# Editing a minibinder against a restriction endonuclease S subunit

The surface this binder covers is a long hydrophobic strip, edged with charged side chains, on two helices of a bacterial restriction endonuclease subunit S. The binder is a 91-residue protein with three helices.

Target: MQKKITLLEQLTKSLFTRMFGDLRTNNKNWEIKKFNEIISILTDYHANGSYKILKNNVELLNFKDYALMVRTTDLENNNFIQGVKYINEKAYNFLKKTKIFGGEIIINKIGSAGNVYLMPLLNRPASLGMNQFMIRLKKEYNNIFYYKLLVTEYYANAIKNNVQGAVTKTITKDAIKNIDMIVPPIELQNKFAKRVEKIEKLKFIISTIILKVCEILKKKGVEKN

Starting binder: KKERKEEYAEELDEIRESLKELDEKFNEIILDIDDIFDDEVTKKEMRKDLKMLQKQFKIAEKKFFATFDADDDDDEDYEEDEEFVEKFLKA

This is the structural model for those sequences.
């Protein structure tokens, strides 16, 4: 991992702790709600129909087509271009309940159960993969704030404690809905989110510069030979 | 060699713009430190760390673009600059 990126990740953690305090003790005395009260939509692939209906209407393609089928590996690698799967327009329109527009919180249902991601804005149609939950929040809650809350050690452990099974580990919708969530004032959620966006933009620019400079230096070395 | 600088011109312009954006974003975050932290020791250390990283990018920028100087008579002088840039970016 890049030392430069680690510094910026430490900044984000420090920002969170200073603004919201110790989650274990709730030392800032934030209001607590069940996550169910915050969620507008909690859905998955199987909400679109029975196993047989889905099998007959959705074919996962290895070549580019109308919509991206977002999978755990794509989210883990933050790569929505290479090594990805697609569905045609008919399948995309069939999967009405799990269209992705950006900003959704995604939780693995099976395979790395309980891992949490924030879906970036893509400039193309996208649909949720089979082994994931998709969450949209009610308008009075900030998605970046709740994403960062869910990936803290405290909430990651709380989610982990609700994962079932020794070999095939899973998490249920009910387990997600019953998580006790702090609810700071929306102004603080938004202030935090704006600062996180600046830090994430800085990280992105750093990564872009590294890639571009390293590519030029490789070309320069090849031309010398 | 001048022809190679022209060959990479578009890519070099993109990198120069990205470094400008980087510097601006560093400045924005450094200004936010007073709002982020209330502890003076933490503020001072975080500003120091961010400013040091910002300075390292400026040094790397200078060294990287020096390797494309139109008067490229001293290739050996720029080998250390390329090594610095590669080491910094890979660290």
């Amino acid at each position: 991992m890049q030392k430069k990126i680690t510094l910026l990740e430490q900044l984000t953690k420090s920002l969170f702790t200073r603004m919201f305090g110790d989650l274990r003790t709730n030392n800032k005395n934030w209001e607590i709600k069940k996550f169910n009260e915050i969620i507008s939509i909690l859905t998955d692939y199987h909400a679109n129909g029975s196993y047989k209906i889905l099998k007959n209407n959705v074919e996962l393609l290895n070549f580019k087509d109308y919509a991206l089928m977002v999978r755990t590996t794509d989210l883990e690698n933050n790569n929505f271009i290479q090594g990805v799967k697609y569905i045609n327009e008919k399948a995309y329109n069939f999967l009405k309940k799990t269209k992705i527009f950006g900003g959704e919180i995604i939780i693995n249902k099976i395979g790395s159960a309980g891992n949490v991601y924030l879906m970036p804005l893509l400039n193309r149609p996208a649909s949720l993969g089979m082994n994931q939950f998709m969450i949209r929040l009610k308008k009075e809650y900030n998605n970046i704030f709740y994403y960062k809350l869910l990936v803290t050690e405290y909430y990651a452990n709380a989610i982990k404690n609700n994962v079932q099974g020794a070999v095939t580990k899973t998490i249920t919708k009910d387990a997600i809905k019953n998580i006790d969530m702090i609810v700071p004032p929306i102004e603080l959620q938004n202030k935090f989110a704006k600062r996180v966006e600046k830090i994430e933009k800085l990280k992105f620019i750093i990564s872009t510069i590294i890639l571009k400079v390293c590519e030029i230096l490789k070309k320069k070395g090849v031309e010398k030979n | 060699k001048k022809e190679r600088k022209e060959e990479y011109a578009e890519e070099l312009d993109e990198i120069r713009e990205s470094l400008k954006e980087l510097d601006e974003k560093f400045n924005e975050i450094i200004l936010d430190i007073d709002d982020i932290f209330d502890d003076e020791v933490t503020k001072k250390e975080m500003r120091k760390d961010l400013k040091m990283l910002q300075k390292q990018f400026k040094i790397a920028e200078k060294k990287f673009f020096a390797t494309f100087d139109a008067d490229d008579d001293d290739d050996e002088d720029y080998e250390e600059d390329e090594e610095f840039v590669e080491k910094f970016l890979k660290a």

All structures here are predicted, and each verdict on binding comes from computing on those structures, with nothing measured. Every mutant carries a pair of edits to the template, the best binder so far.

## Met46His + Glu82Met

What do histidine in helix 2 and methionine in helix 3 bring? The mutant ranks better. His46 keeps methionine's contact with target Leu11 and adds a hydrogen bond to Ser14. Met82 gives up a salt bridge but lies against target Leu217 and Lys220, while binder Glu79 gains a bridge to Lys224. Either edit could be responsible, and both enter the template.

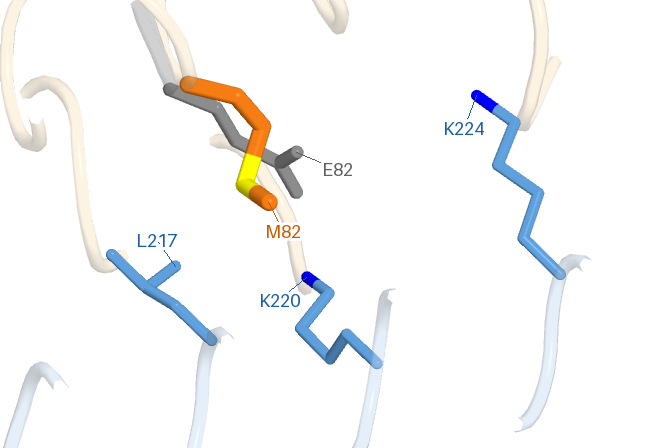
Glu82Met beside target Leu217, Lys220 and Lys224, with the old side chain gray, the new one orange and the target's residues blue. The close-ups each come from a single predicted structure, whose polar contacts are dashed; the description keeps to bonds found in a majority of the models.

## Lys25Glu + Leu50Asp

How does a pair of new acids fare? It ranks far worse. Glu25, in helix 1, forms a salt bridge with target Lys201 but leaves Lys198. In helix 2, Asp50 trades leucine's packing on target Leu11 for a bridge to Arg195. The new ion pairs probably cannot repay the lost hydrophobic contact.

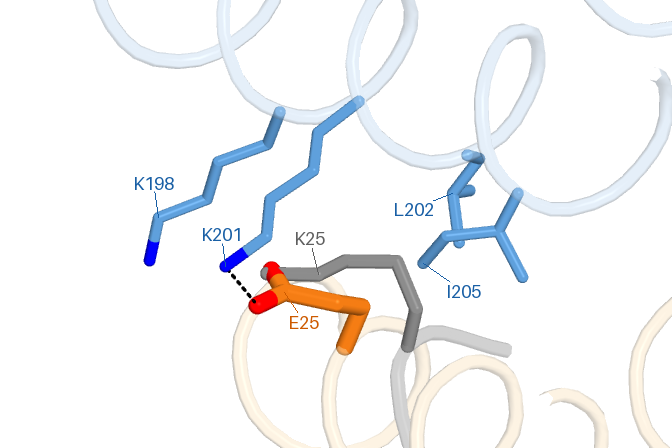
Lys25Glu with target Lys198, Lys201, Leu202 and Ile205.

## Leu50Gln + Asp73Val

Will an uncharged glutamine serve at 50, with valine in a loop? This mutant also ranks far worse, and the prediction cannot place it reliably. Asp73 has no steady target contact to lose, so suspicion falls on removing Leu50 from target Leu11. Both polar replacements fit that inference, though neither is tested alone.

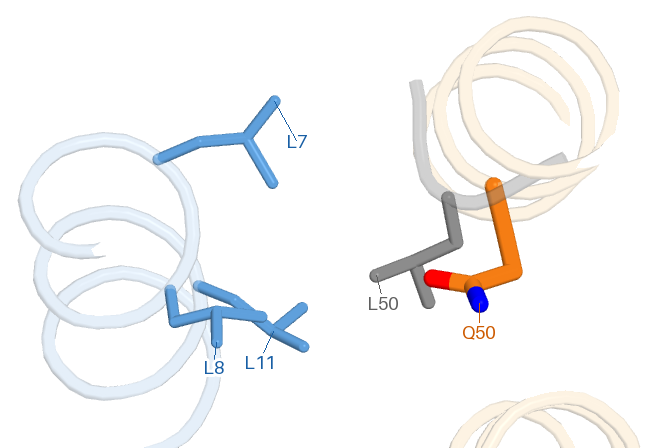
Leu50Gln, laid onto the template's pose, with target Leu7, Leu8 and Leu11.

## Glu28Phe + Glu86Lys

What happens when helices 1 and 3 each lose a glutamate? The ranking hardly moves, so the template stays. Glu28 only grazes target Lys198, and Phe28 finds no lasting partner. Lys86 loosens glutamate's contact with target Leu217. Both positions look peripheral.

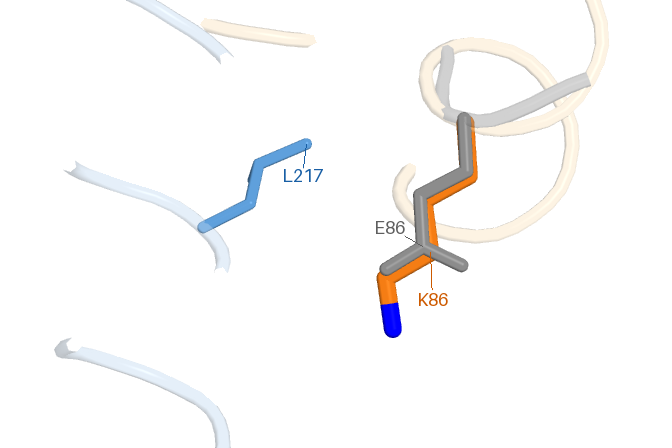
Glu86Lys beside target Leu217.

## Arg4Asp + Glu28Leu

Does reversing the charge at 4 matter, with leucine at 28? The mutant ranks about level with the template. Arg4's salt bridge to target Glu223 is lost, and Asp4 sits near that like charge, but it pairs with Lys220 instead. This end of helix 1 seems to have a partner for either charge. Leu28 makes no steady contact.

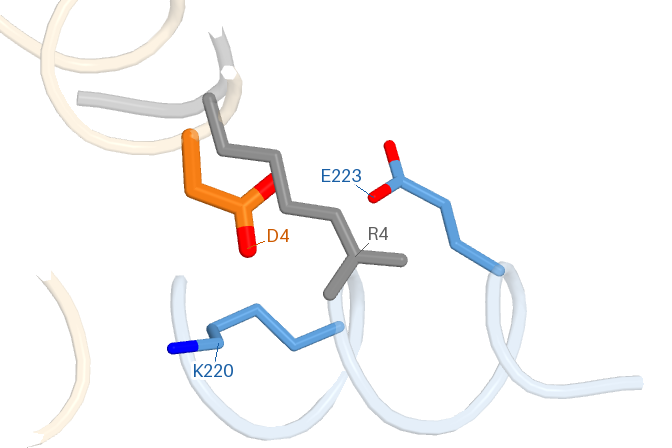
Arg4Asp with target Lys220 and Glu223.

## Glu28Asp + Leu89His

And a shorter acid at 28, with histidine near the end of helix 3? The result is far worse. Leu89 rests on target Ile210 and Val213 and makes a backbone hydrogen bond to Gln2; His89 exchanges all this for a backbone bond to Met1. Since position 28 has tolerated other changes, the lost leucine is the likelier cause.

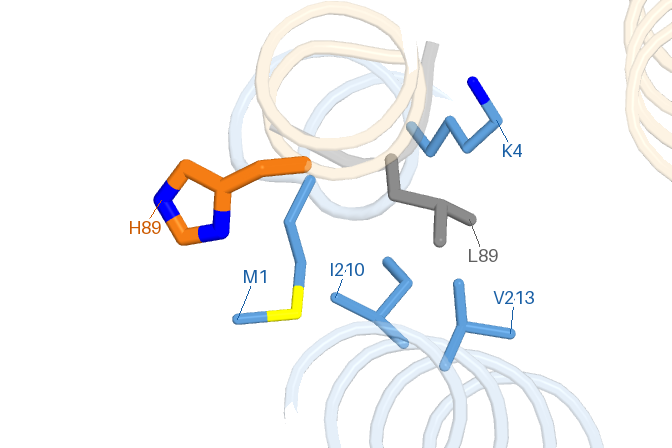
Leu89His with target Met1, Lys4, Ile210 and Val213.

## Leu12Tyr + Leu22Phe

Can two leucines in helix 1 become aromatic? The mutant ranks worse. Tyr12 firms up a faint contact with target Ile216 and hydrogen-bonds to Lys220. But where Leu22 fits among target Leu202, Ile205, Ile206 and Ile209, Phe22 keeps only Leu202 and Ile206. A flat ring may suit this site less well than a branched chain.

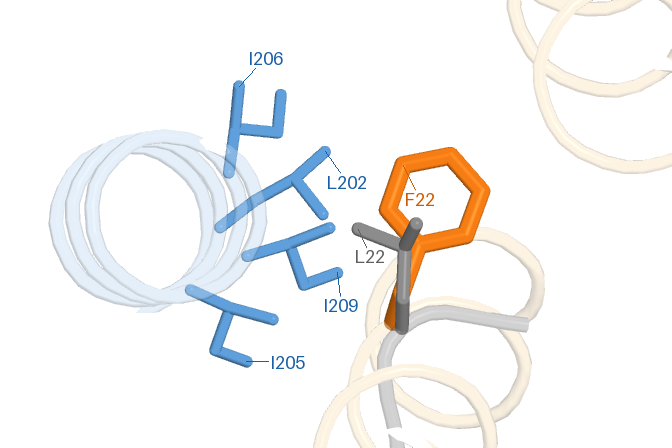
Leu22Phe among target Leu202, Ile205, Ile206 and Ile209.

## Glu14Arg + Ile29Asp

What about arginine and aspartate in the same helix? They rank far worse, with no dependable binding arrangement predicted. The template's Glu14 merely brushes target Lys212, whereas Ile29 sits against Lys198, Ile199 and Leu202. Putting a charge into that largely nonpolar site is the more plausible problem.

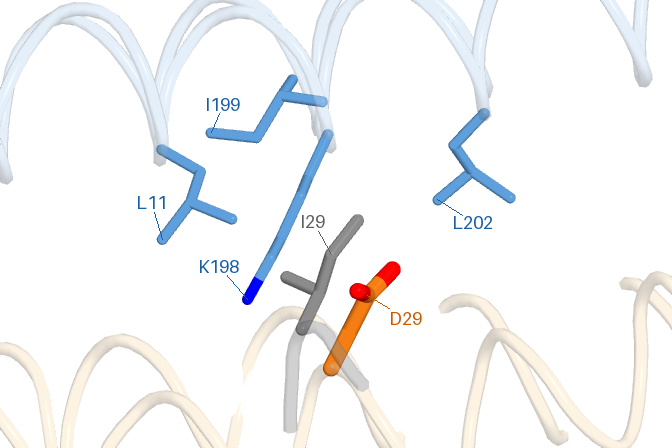
Ile29Asp, laid onto the template's pose, with target Leu11, Lys198, Ile199 and Leu202.

## Arg4Lys + Asp38Trp

How do lysine at 4 and tryptophan in the first loop compare? The ranking is essentially unchanged. Lys4 preserves the bridge to target Glu223. Trp38 sacrifices a bridge to target Arg18, but spreads over Leu11, Ser14, Leu15 and Arg18 and hydrogen-bonds to Ser14, which binder Phe37 leaves. Gains and losses may cancel, and the template stays.

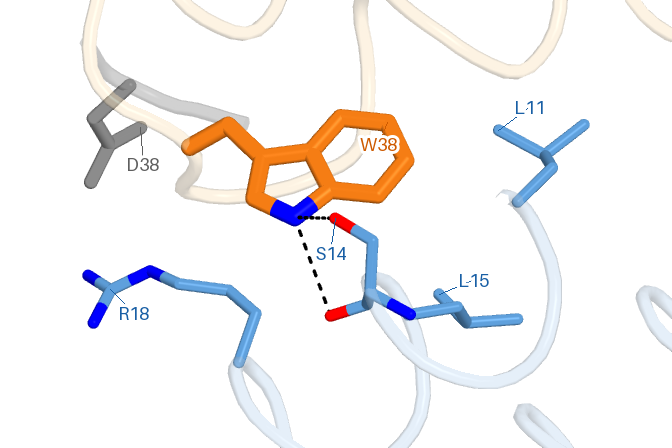
Asp38Trp with target Leu11, Ser14, Leu15 and Arg18.

## Lys25Gln + Leu89His

What does His89 do alongside glutamine at 25? Again the mutant ranks far worse. His89 touches target Cys214 in place of Ile210 and Val213. Gln25 retains target Lys201 but loses Lys198 and Leu202. The repeat strengthens the case for leucine at 89, although Gln25 may share the blame.

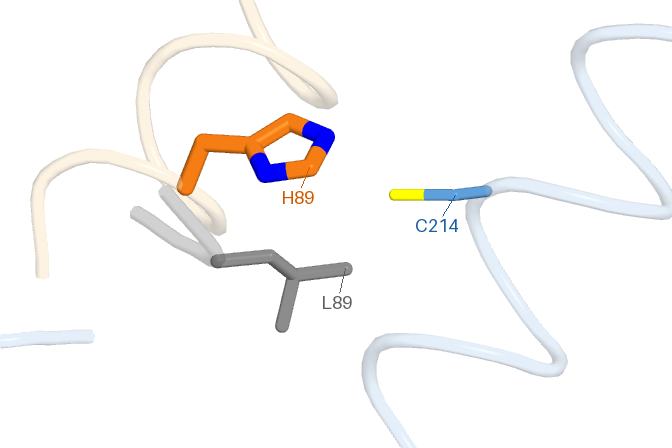
Leu89His beside target Cys214, with the old binder laid onto the new pose.

## Glu21Lys + Phe64Leu

Does a charge reversal in helix 1, plus a smaller hydrophobe in helix 2, shift things? The two designs rank about the same. Lys21 loses the bridge to target Lys201 and most contact with Ile205. Leu64 keeps target Val213 but leaves Ile216 and Leu217. Binder Tyr8, Leu12 and Ile15 move onto Ile216, perhaps compensating.

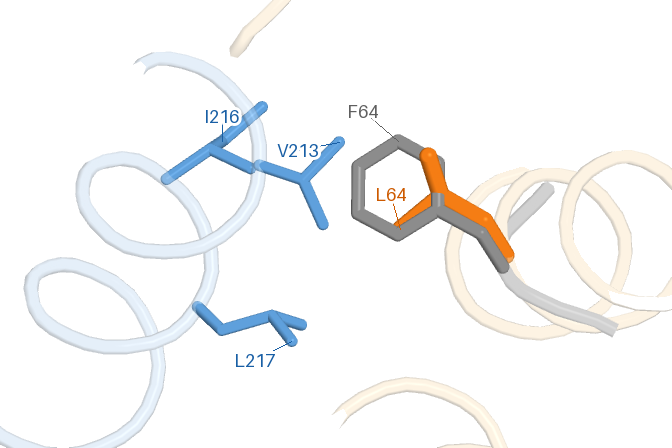
Phe64Leu with target Val213, Ile216 and Leu217.

## Phe26Tyr + Ile29Leu

What of two conservative edits in helix 1? Together they rank worse. Tyr26 meets target Leu202 as phenylalanine does. Leu29 holds target Ile199 and Leu202 but swaps Lys198 for Leu11, and binder Ile36 loses its backbone hydrogen bond to Arg18. These small shifts do not clearly explain the drop.

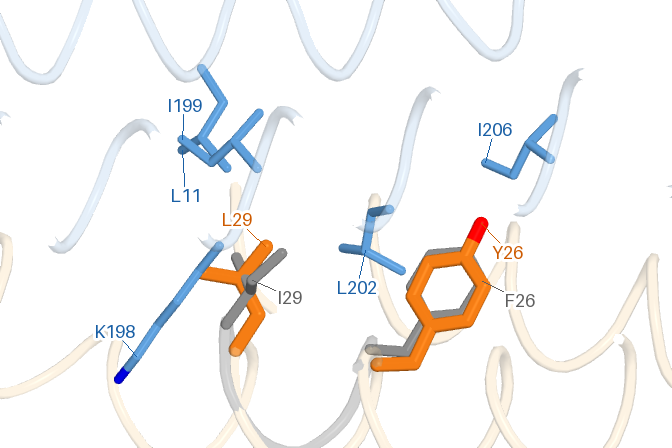
Ile29Leu and Phe26Tyr with target Leu11, Lys198, Ile199, Leu202 and Ile206.

## Glu7Asn + Phe64Leu

How does Leu64 fare with asparagine in helix 1? It makes no real difference to the ranking. Asn7 removes a like charge near target Glu223, though binder Arg4 loses its bridge there. Leu64 reaches target Val213 and Leu217, and binder Tyr8 and Leu12 again cover Ile216. The ring at 64 appears dispensable, but the template keeps it.

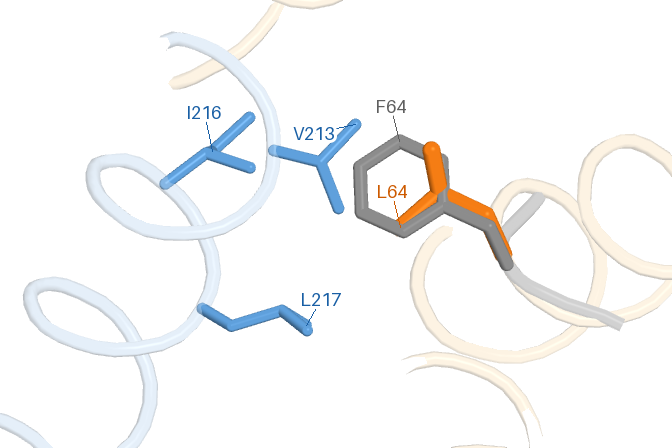
Phe64Leu beside target Val213, Ile216 and Leu217.

## Leu19Phe + Ile36Val

What if one hydrophobe in helix 1 grows while another shrinks? This mutant ranks better. Phe19 lies on target Ile209, as leucine does. Val36 retains target Leu15, Arg195 and the backbone bond to Arg18, and now packs against Arg18 too. Binder Asp32 and Val85 gain contact with Arg195 and Leu217, respectively, while a few contacts around Ile216 and Lys220 lapse. The helices may seat more snugly, but credit cannot be divided. Both edits join the template.

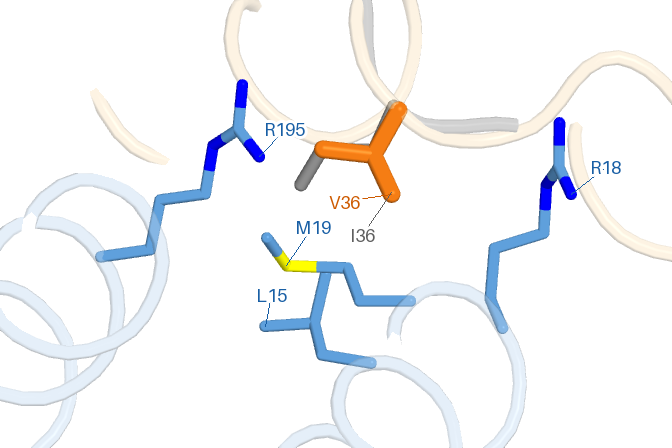
Ile36Val with target Leu15, Arg18, Met19 and Arg195.

## Glu86Leu + Ala91Ser

What follows from leucine in helix 3 and serine at the C-terminus? The ranking holds steady, as does the template. Leu86 touches target Leu217, as glutamate does. Ser91 keeps the backbone bond to target Lys3 and adds hydrogen bonding to Lys4, while binder Glu79 loses its bridge to Lys224. Bonds at a chain end may gain little when water competes.

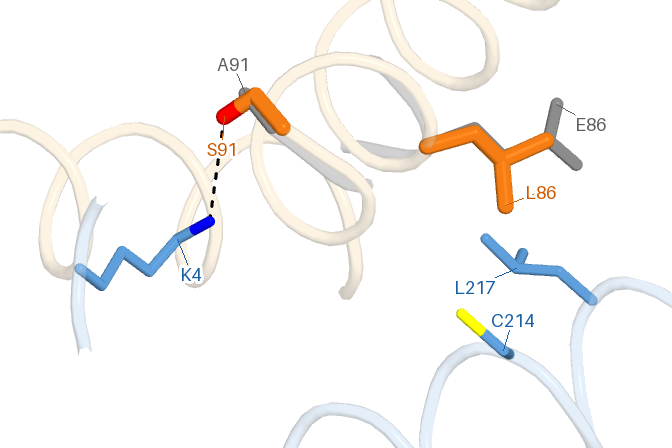
Ala91Ser and Glu86Leu with target Lys4, Cys214 and Leu217.

## Ile15Trp + Phe37Leu

What about a ring added in helix 1 and one removed from the first loop? The pair ranks worse. Trp15 stays on target Lys212 but trades Val213 for Ile216, and binder Glu14 and Tyr8 lose their polar links to Lys212 and Glu223. Leu37 keeps target Ser14 and Arg18 and adds Leu15, so the bulky tryptophan is the likelier source of trouble.

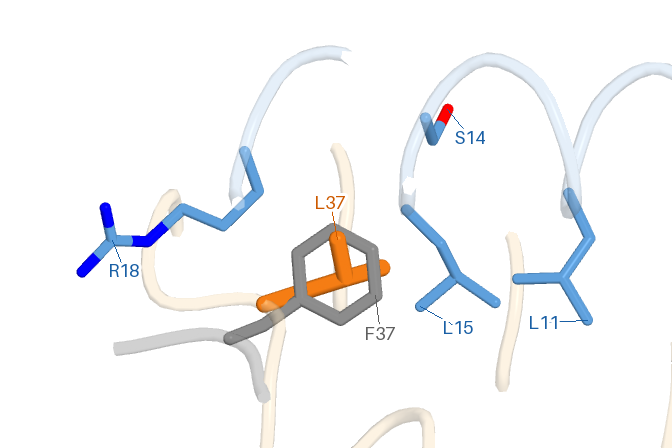
Phe37Leu with target Leu11, Ser14, Leu15 and Arg18.

## What the target asks of a binder

The best design carries Leu19Phe + Ile36Val + Met46His + Glu82Met and ranks better than the start, with a confidently predicted interface.

Final binder: KKERKEEYAEELDEIRESFKELDEKFNEIILDIDDVFDDEVTKKEHRKDLKMLQKQFKIAEKKFFATFDADDDDDEDYEEDMEFVEKFLKA

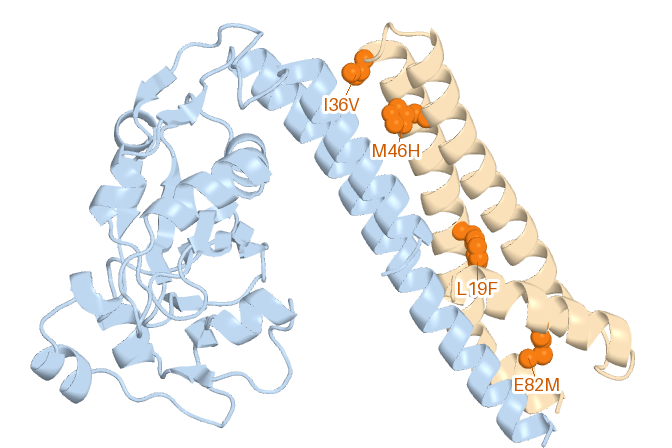
The final complex, with the target pale blue, the binder pale orange and the side chains that differ from the start as orange spheres.

The predictions favor branched hydrophobic side chains along the target's nonpolar strip: binder Ile15 on Val213, Leu22 among Leu202, Ile205, Ile206 and Ile209, Ile29 on Ile199 and Leu202, Leu50 on Leu11, and Leu89 on Ile210 and Val213. They also favor two pairs of binder residues: His46 reaching target Ser14 with Met82 on Leu217, and Phe19 on target Ile209 with Val36 beside Arg18.

Binder position 64 accepts either phenylalanine or leucine, and positions 4, 7, 21, 28, 38, 86 and 91 look more forgiving still. Extra salt bridges or hydrogen bonds do not by themselves raise the ranking.

With the caution that every edit has a partner, the predictions argue against polar or charged residues at binder positions 29, 50 and 89, and against large rings at 15 and 22. Even conservative changes at 26 and 29 deserve care.